# Fitting a minibinder to a Mut7-C RNase domain

This site asks a binder to cover aromatic and aliphatic side chains while also accommodating nearby arginines and lysines, whose charges are costly to bury without partners. The target is a Mut7-C RNase domain-containing protein from Candidatus Bathyarchaeota, and the binder is a helical miniprotein of 81 residues.

Target sequence: MKRDEPRFLVDGMLGSLARWLRMLGYDVEYKSEWEDERLLKEAARSGRVLLTGDLELYRRASRKALRAYLVKVGDRDEALHKLSERFRLRLTLNPKLSRCPLCNTPLKPVGKREAEGKVPPSVLRRKRRFWICRNPGCGKIYWKGSHWDKIKDTLRKVSDRRG

Starting binder: DKELEEAIKNGFGFTPTPKVEKVFDELEPLVPEFAKVKDPEERRRVVEEKVREVLKKFGLENEPYLLKEAVEDMVELAEEQ

The two are predicted to dock like this:
Amino acid sequence: MKRDEPRFLVDGMLGSLARWLRMLGYDVEYKSEWEDERLLKEAARSGRVLLTGDLELYRRASRKALRAYLVKVGDRDEALHKLSERFRLRLTLNPKLSRCPLCNTPLKPVGKREAEGKVPPSVLRRKRRFWICRNPGCGKIYWKGSHWDKIKDTLRKVSDRRG
Amino acid sequence: DKELEEAIKNGFGFTPTPKVEKVFDELEPLVPEFAKVKDPEERRRVVEEKVREVLKKFGLENEPYLLKEAVEDMVELAEEQ
């Protein structure tokens, strides 16, 4: 991971976007309970790019010379496309680079032994390869299946959009 | 974004409904028969034909991502025989 890769802080109304960016491998802090003042303080402290759909919050961040980006709410694919252009983001789904969409922690590959008891038995019988969140307190486990393929297709369509 | 939340909940696999579980309950016993087909391209064709048949039986014939997942899983299991 290159040191100049963007890190994000996402306001409470953009949780879905945070999860998409984490799956793409980006470090995204998201706290749904934080109010605007705390978001501004954290953006200042961390240097993360503040992503918000709230124009007033965006303007406050701008007046403080913080890095911020105003997200147009209502079209997820357009938002992802615009962000990828603005910040030169990769739009490829690669589990070796992905972060847990729930907790932001990197994933690691695991086999059937580590997946036992954590996935449905039918999945365990049919799949060889799993990825688990490295955060022991989270422990969420993932595999490639129908939804993985749907997400890949969505990202392909986003990548094909014209600006 | 209901589809993203469902995907995360299910670990990016298919949504495990009773119908979907029954599809795999019917397909998995057939893996030894799939394995008897030695040519990989023919094996895949035989698997796909059967997967489509079973999906139709359970009203899931219009689920292209489930079809793809089921075919890939059955082919992989057959190759492991």
């Amino acid at each position: 991971m290159k040191r100049d890769e963007p890190r994000f802080l996402v306001d409470g109304m953009l949780g879905s976007l945070a999860r998409w960016l984490r799956m793409l491998g980006y470090d995204v802090e998201y706290k749904s309970e934080w109010e605007d003042e705390r978001l501004l303080k954290e953006a200042a402290r961390s240097g993360r790019v503040l992503l918000t759909g709230d124009l007033e919050l965006y303007r406050r961040a701008s007046r403080k010379a913080l890095r911020a980006y105003l997200v147009k709410v209502g079209d997820r694919d357009e938002a992802l496309h615009k962000l990828s252009e603005r910040f030169r983001l990769r739009l490829t789904l690669n589990p070796k680079l992905s972060r847990c969409p729930l907790c932001n922690t990197p994933l690691k590959p695991v086999g059937k032994r580590e997946a036992e008891g954590k996935v449905p038995p039918s999945v365990l019988r049919r799949k060889r390869r799993f990825w688990i969140c490295r955060n022991p307190g989270c422990g969420k486990i993932y595999w490639k299946g129908s939804h993985w393929d749907k997400i890949k297709d969505t990202l392909r369509k986003v990548s094909d959009r014209r600006g | 974004d209901k589809e993203l939340e469902e995907a995360i909940k299910n670990g990016f696999g298919f949504t495990p409904t009773p119908k979907v579980e029954k599809v795999f309950d019917e397909l998995e016993p057939l893996v030894p028969e799939f394995a008897k087909v030695k040519d990989p391209e023919e094996r895949r064709r035989v698997v796909e034909e059967k997967v489509r048949e079973v999906l139709k039986k359970f009203g899931l014939e219009n689920e292209p991502y489930l079809l793809k997942e089921a075919v890939e899983d059955m082919v992989e299991l057959a190759e492991e025989q």

All structures and binding outcomes here are computed, and none is measured. Each candidate mutates the running best, initially the starting binder. Mutated residues belong to the binder, and their contact partners to the target.

## 1. A7E + Y65R + E76D

Binder Ala7 rests against target His147 and Ile151, and Glu76 against Arg128. Tyr65 lies along Ser146, Asp149 and Lys150 and hydrogen-bonds to Asp153.

The candidate is predicted to bind more weakly. Arg65 retains only Lys150, Glu7 loses Ile151, and Asp76 still meets Arg128. Losing tyrosine's broad contact may matter, though the mutations cannot be separated.

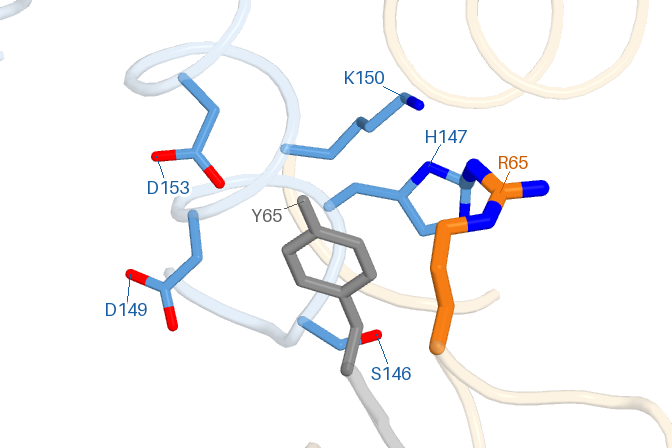
Y65R, with the old side chain gray, the new one orange, and target Ser146, His147, Asp149, Lys150 and Asp153 blue. In every panel, a dashed line is a polar contact in that particular model; a bond that most other predictions lack is treated as absent in the text.

## 2. F12I + D25S + L77I

The binder's loop residue Phe12 nestles among Met23, Tyr142, His147 and Trp148. Asp25 grazes Arg125, and Leu77 contacts Arg126.

Predicted binding is about unchanged, so the mutations are not kept. Ile12 only brushes Trp143, Ser25 has no stable partner, and Ile77 keeps Arg126. The binder shifts, and new contacts from its Leu4 to target His147 and Ile151 may compensate.

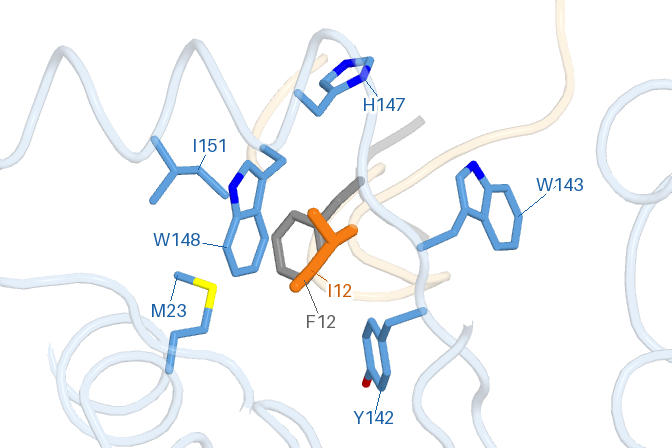
F12I among target Met23, Tyr142, Trp143 and Trp148.

## 3. G11V + Y65E

Loop residue Gly11 makes a main-chain hydrogen bond with target Trp143, while Tyr65 covers the target helix from Ser146 to Asp153.

This pair is predicted to bind much more weakly. In an altered pose, Val11 meets Trp20, Met23 and Leu93, and Glu65 touches His147. Valine may distort the loop, and glutamate may be unwelcome near target Asp149 and Asp153.

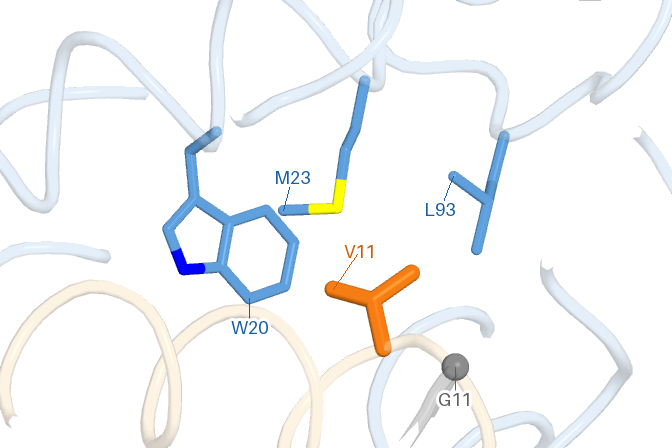
G11V near target Trp20, Met23 and Leu93, with the old binder overlaid on the new pose.

## 4. G11W + F24S

Gly11, the backbone partner of target Trp143, now changes alongside Phe24, which leans on Arg126 from the binder's second helix.

Much weaker binding is predicted. The binder repositions, Trp11 reaches residues including Met23, Pro101 and Tyr142, and Ser24 scarcely meets Arg126. Both Gly11 replacements gain hydrophobic contacts in poorer designs, suggesting that glycine's backbone geometry matters more, although neither is tested alone.

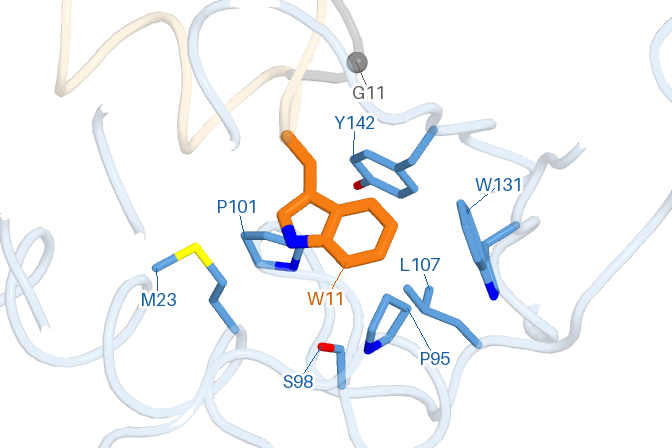
G11W near target Met23, Pro101, Leu107 and Tyr142, with the old binder overlaid on the new pose.

## 5. K9Y + F14W + L66A

The backbone of binder Lys9 hydrogen-bonds to Lys140, Phe14 lies against Arg126, and Leu66 skims Ser146.

The result is predicted to bind more weakly. The pose moves, with Tyr9 engaging Arg19 and Leu102 while Trp14 and Ala66 only graze Ser146. The larger ring at 14 possibly fits poorly beside Arg126, but Tyr9 could also drive the move.

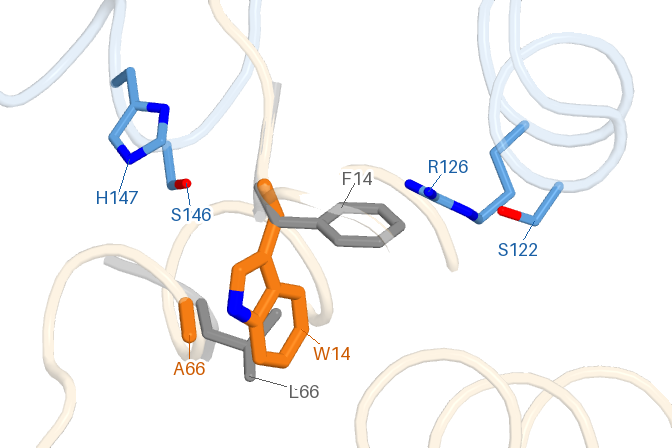
F14W and L66A with target Ser122, Arg126, Ser146 and His147.

## 6. E6L + A7S + Y65N

In the binder's first helix, Glu6 and Ala7 touch His147, and Ala7 also meets Ile151. Tyr65, in the fourth, hydrogen-bonds to Asp153.

Predicted binding weakens. Leu6 disengages, Ser7 hydrogen-bonds to His147 but loses Ile151, and Asn65 hardly reaches Ser146 and Lys150. Each Tyr65 replacement gives up surface coverage, a plausible shared cause, though always accompanied by other mutations.

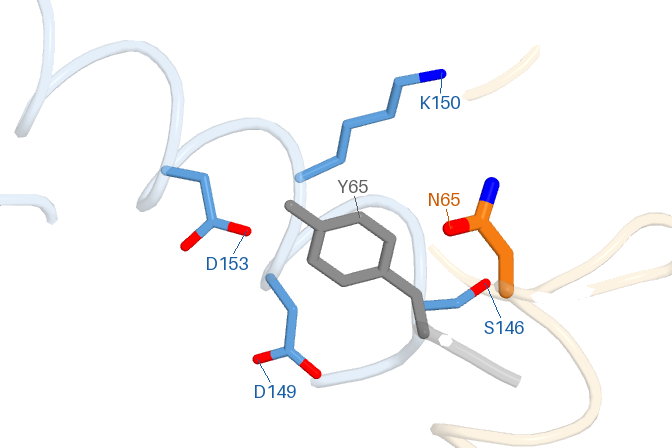
Y65N beside target Ser146, Asp149, Lys150 and Asp153.

## 7. E21D

Glu21, in the binder's second helix, hydrogen-bonds to target Ser122.

The candidate is predicted to bind about as tightly and is set aside. The shorter Asp21 loses that bond, which suggests it contributes little.

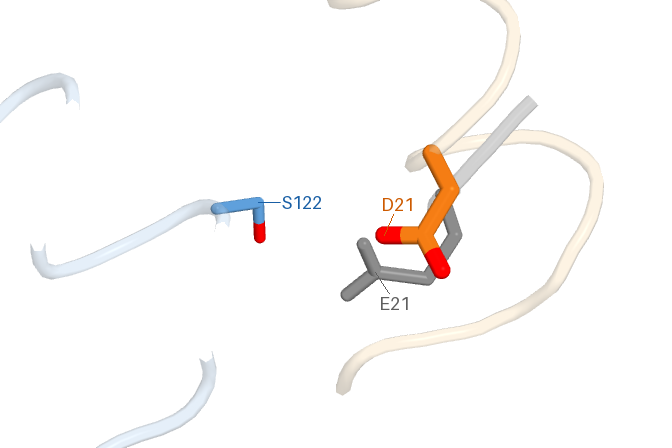
E21D next to target Ser122.

## 8. I8V + F12T + E80I

Binder Ile8 contacts Pro101 and Leu102, with a backbone hydrogen bond to Lys140. Phe12 occupies the aromatic pocket around Trp148, and Glu80 touches Arg128.

Together these mutations weaken predicted binding. Val8 and Ile80 have no lasting contacts, and Thr12 keeps only Tyr142. Cumulative loss seems likelier than Phe12 removal alone, which candidate 2 tolerates.

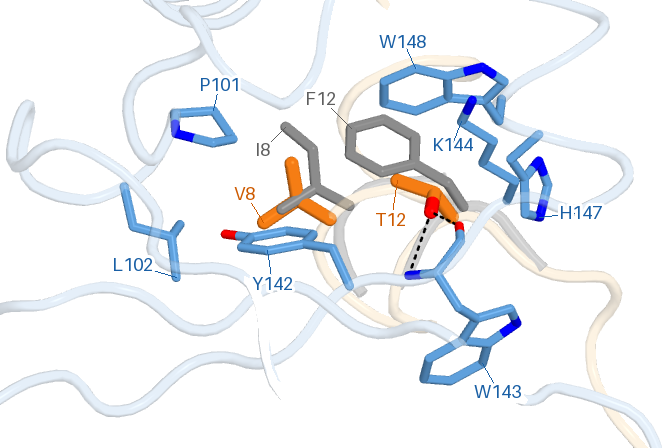
F12T and I8V with target Pro101, Leu102, Tyr142 and Trp148.

## 9. D73A

From the binder's fourth helix, Asp73 forms salt bridges with Arg126 and Lys127.

Predicted affinity hardly moves, and Asp73 stays. Ala73 loses both partners, while binder Asn10 and Gly13 gain hydrogen bonds to target His147 and Ser146, respectively. These may compensate, or the salt bridges may barely repay the cost of shedding water.

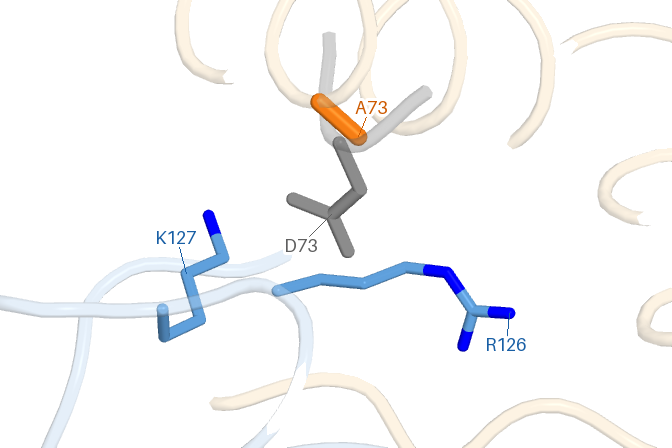
D73A facing target Arg126 and Lys127.

## 10. L4Y + N10L

Binder Leu4 sits against Trp20 and Met23, and Asn10 lightly contacts Trp143.

The prediction is for similar binding, and neither mutation is retained. Neither new side chain holds a contact, but the pose changes, bringing binder Phe12 against Leu107 and Trp143, and binder Thr15 against Pro120. The loop may offset what the first helix loses.

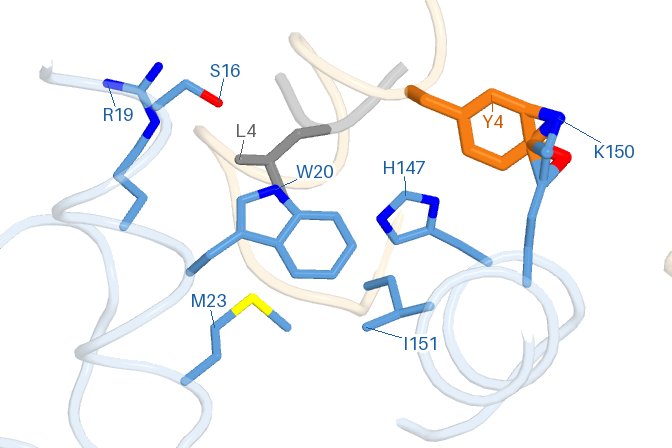
L4Y with target Trp20, Met23, His147 and Ile151.

## 11. F12W

Besides filling its pocket, binder Phe12 makes main-chain hydrogen bonds with Gly145, His147 and Trp148.

This candidate is predicted to bind comparably, leaving the running best unchanged. Trp12 adds Leu107 and Trp143 but gives up the Gly145 bond and packing against His147, apparently an even trade.

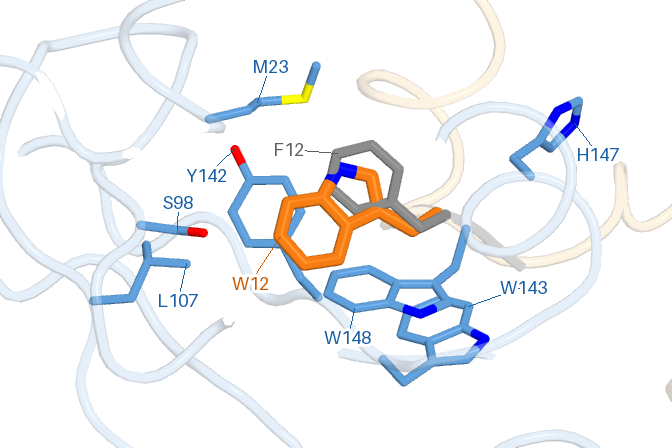
F12W among target Met23, Leu107, Tyr142, Trp143 and Trp148.

## 12. L77I

Leu77, late in the binder's fourth helix, rests on target Arg126.

No appreciable change in binding is predicted, so leucine remains. Ile77 keeps the contact, and either isomer presumably suits arginine's aliphatic stem.

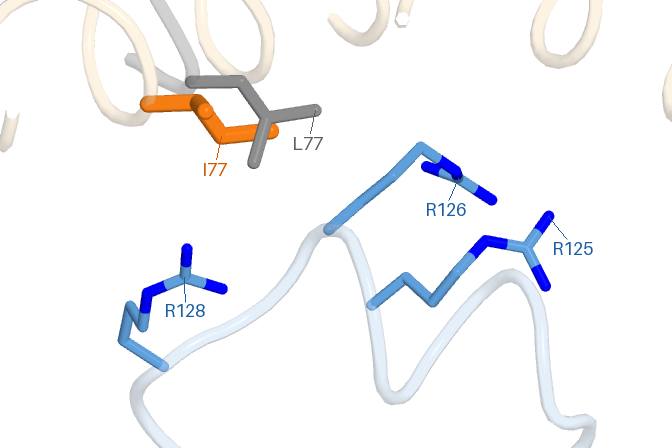
L77I near target Arg125, Arg126 and Arg128.

## 13. E5D

Glu5, in the binder's first helix, pairs with the charge of target Arg19.

Modelled binding stays level, and the mutation is dropped. Asp5 preserves the salt bridge, so the acid's length seems unimportant here.

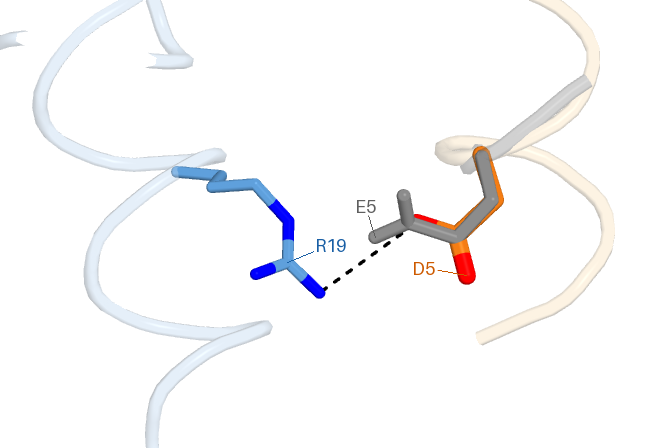
E5D opposite target Arg19.

## 14. F14Y

Phe14 lays its ring against target Arg126 from the binder's loop.

The candidate is predicted to bind more tightly and becomes the running best. Tyr14 keeps that packing and adds hydrogen bonds to Ser122 and Arg126. The hydroxyl is the only chemical difference, and it probably helps by satisfying polar neighbors without displacing the ring.

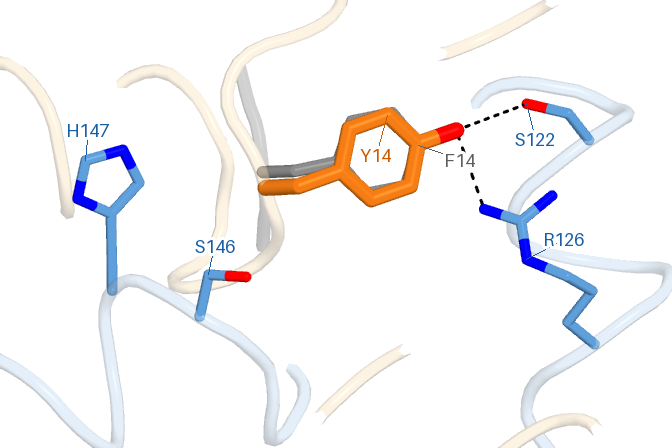
F14Y with target Ser122, Arg126, Ser146 and His147.

## 15. F12W + G13S

Binder Phe12 now contacts Met23, Tyr142, His147, Trp148 and Ile151. Gly13 only skirts Trp143 and the stretch from Gly145 to His147.

Tighter binding is predicted, and both mutations join F14Y in the running best. In a shifted pose, Trp12 touches Met23, Pro101, Trp131, Tyr142, Trp143 and Trp148. Ser13 lies against Tyr142 and Trp143 and hydrogen-bonds to the latter's backbone. F12W alone is neutral in the starting binder, so the gain may come from serine or from cooperation within the loop.

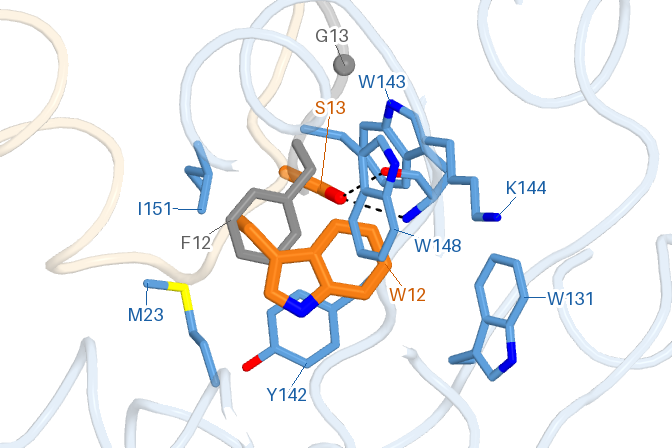
F12W and G13S among target Met23, Trp131, Tyr142, Trp143 and Trp148.

## 16. I8V + Y14L + E76Q

After that shift, binder Ile8 contacts Arg19, Trp20, Met23 and Ile151. Tyr14 now touches and hydrogen-bonds to His147, and Glu76 grazes Arg128.

This combination is predicted to bind more tightly and is carried forward. Val8 keeps the hydrophobic partners but not Arg19, Leu14 rests on His147, and Gln76 hydrogen-bonds to the Arg126 backbone. Binder Glu3 also gains a hydrogen bond to His147. No mutation can be credited individually, but the new pose may explain why valine finds partners that it lacks in candidate 8.

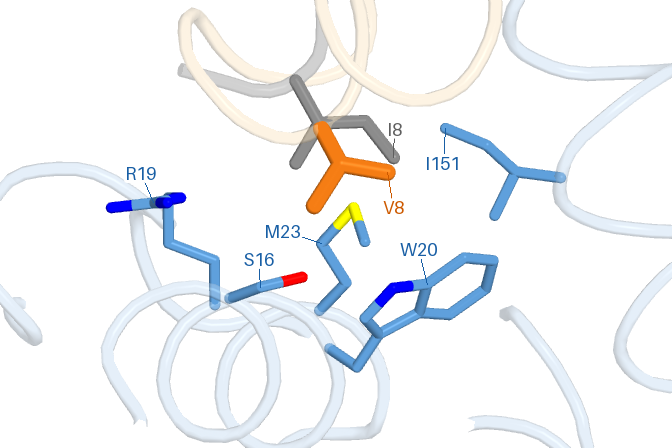
I8V beside target Arg19, Trp20, Met23 and Ile151.

## The final design and what the predictions favor

Candidate 16 is the overall best. It carries I8V + F12W + G13S + F14L + E76Q relative to the start and is predicted to bind much more tightly, with a confidently modelled interface.

Final binder: DKELEEAVKNGWSLTPTPKVEKVFDELEPLVPEFAKVKDPEERRRVVEEKVREVLKKFGLENEPYLLKEAVEDMVQLAEEQ

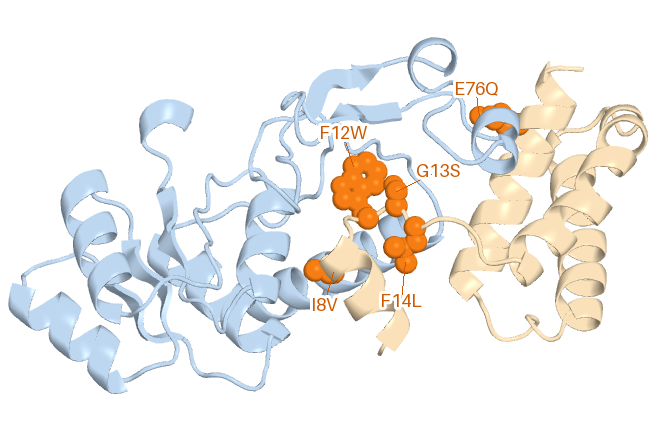
The final complex, with the target pale blue, the binder pale orange, and side chains that differ from the start as orange spheres.

The predictions favor a binder loop with tryptophan at 12 in the target's aromatic pocket, together with serine at 13 bonding to the Trp143 backbone. Aliphatic side chains at binder positions 4 and 8 cover target Trp20 and Ile151. Position 14 appears to depend on pose: tyrosine helps beside Ser122 and Arg126, while leucine is accommodated against His147.

Binder Glu28, Glu69 and Asp73 pair with the target's basic patch around Arg126, although Asp73 alone appears dispensable in the starting design. Conservative swaps at 5, 21 and 77 make little difference.

The predictions also favor keeping binder Gly11 and Tyr65, and more tentatively Ala7 and Phe24. They argue against adding bulk at 11, removing the ring at 65, or shrinking 8 and 12 together, though each of these cautions rests on combined mutations.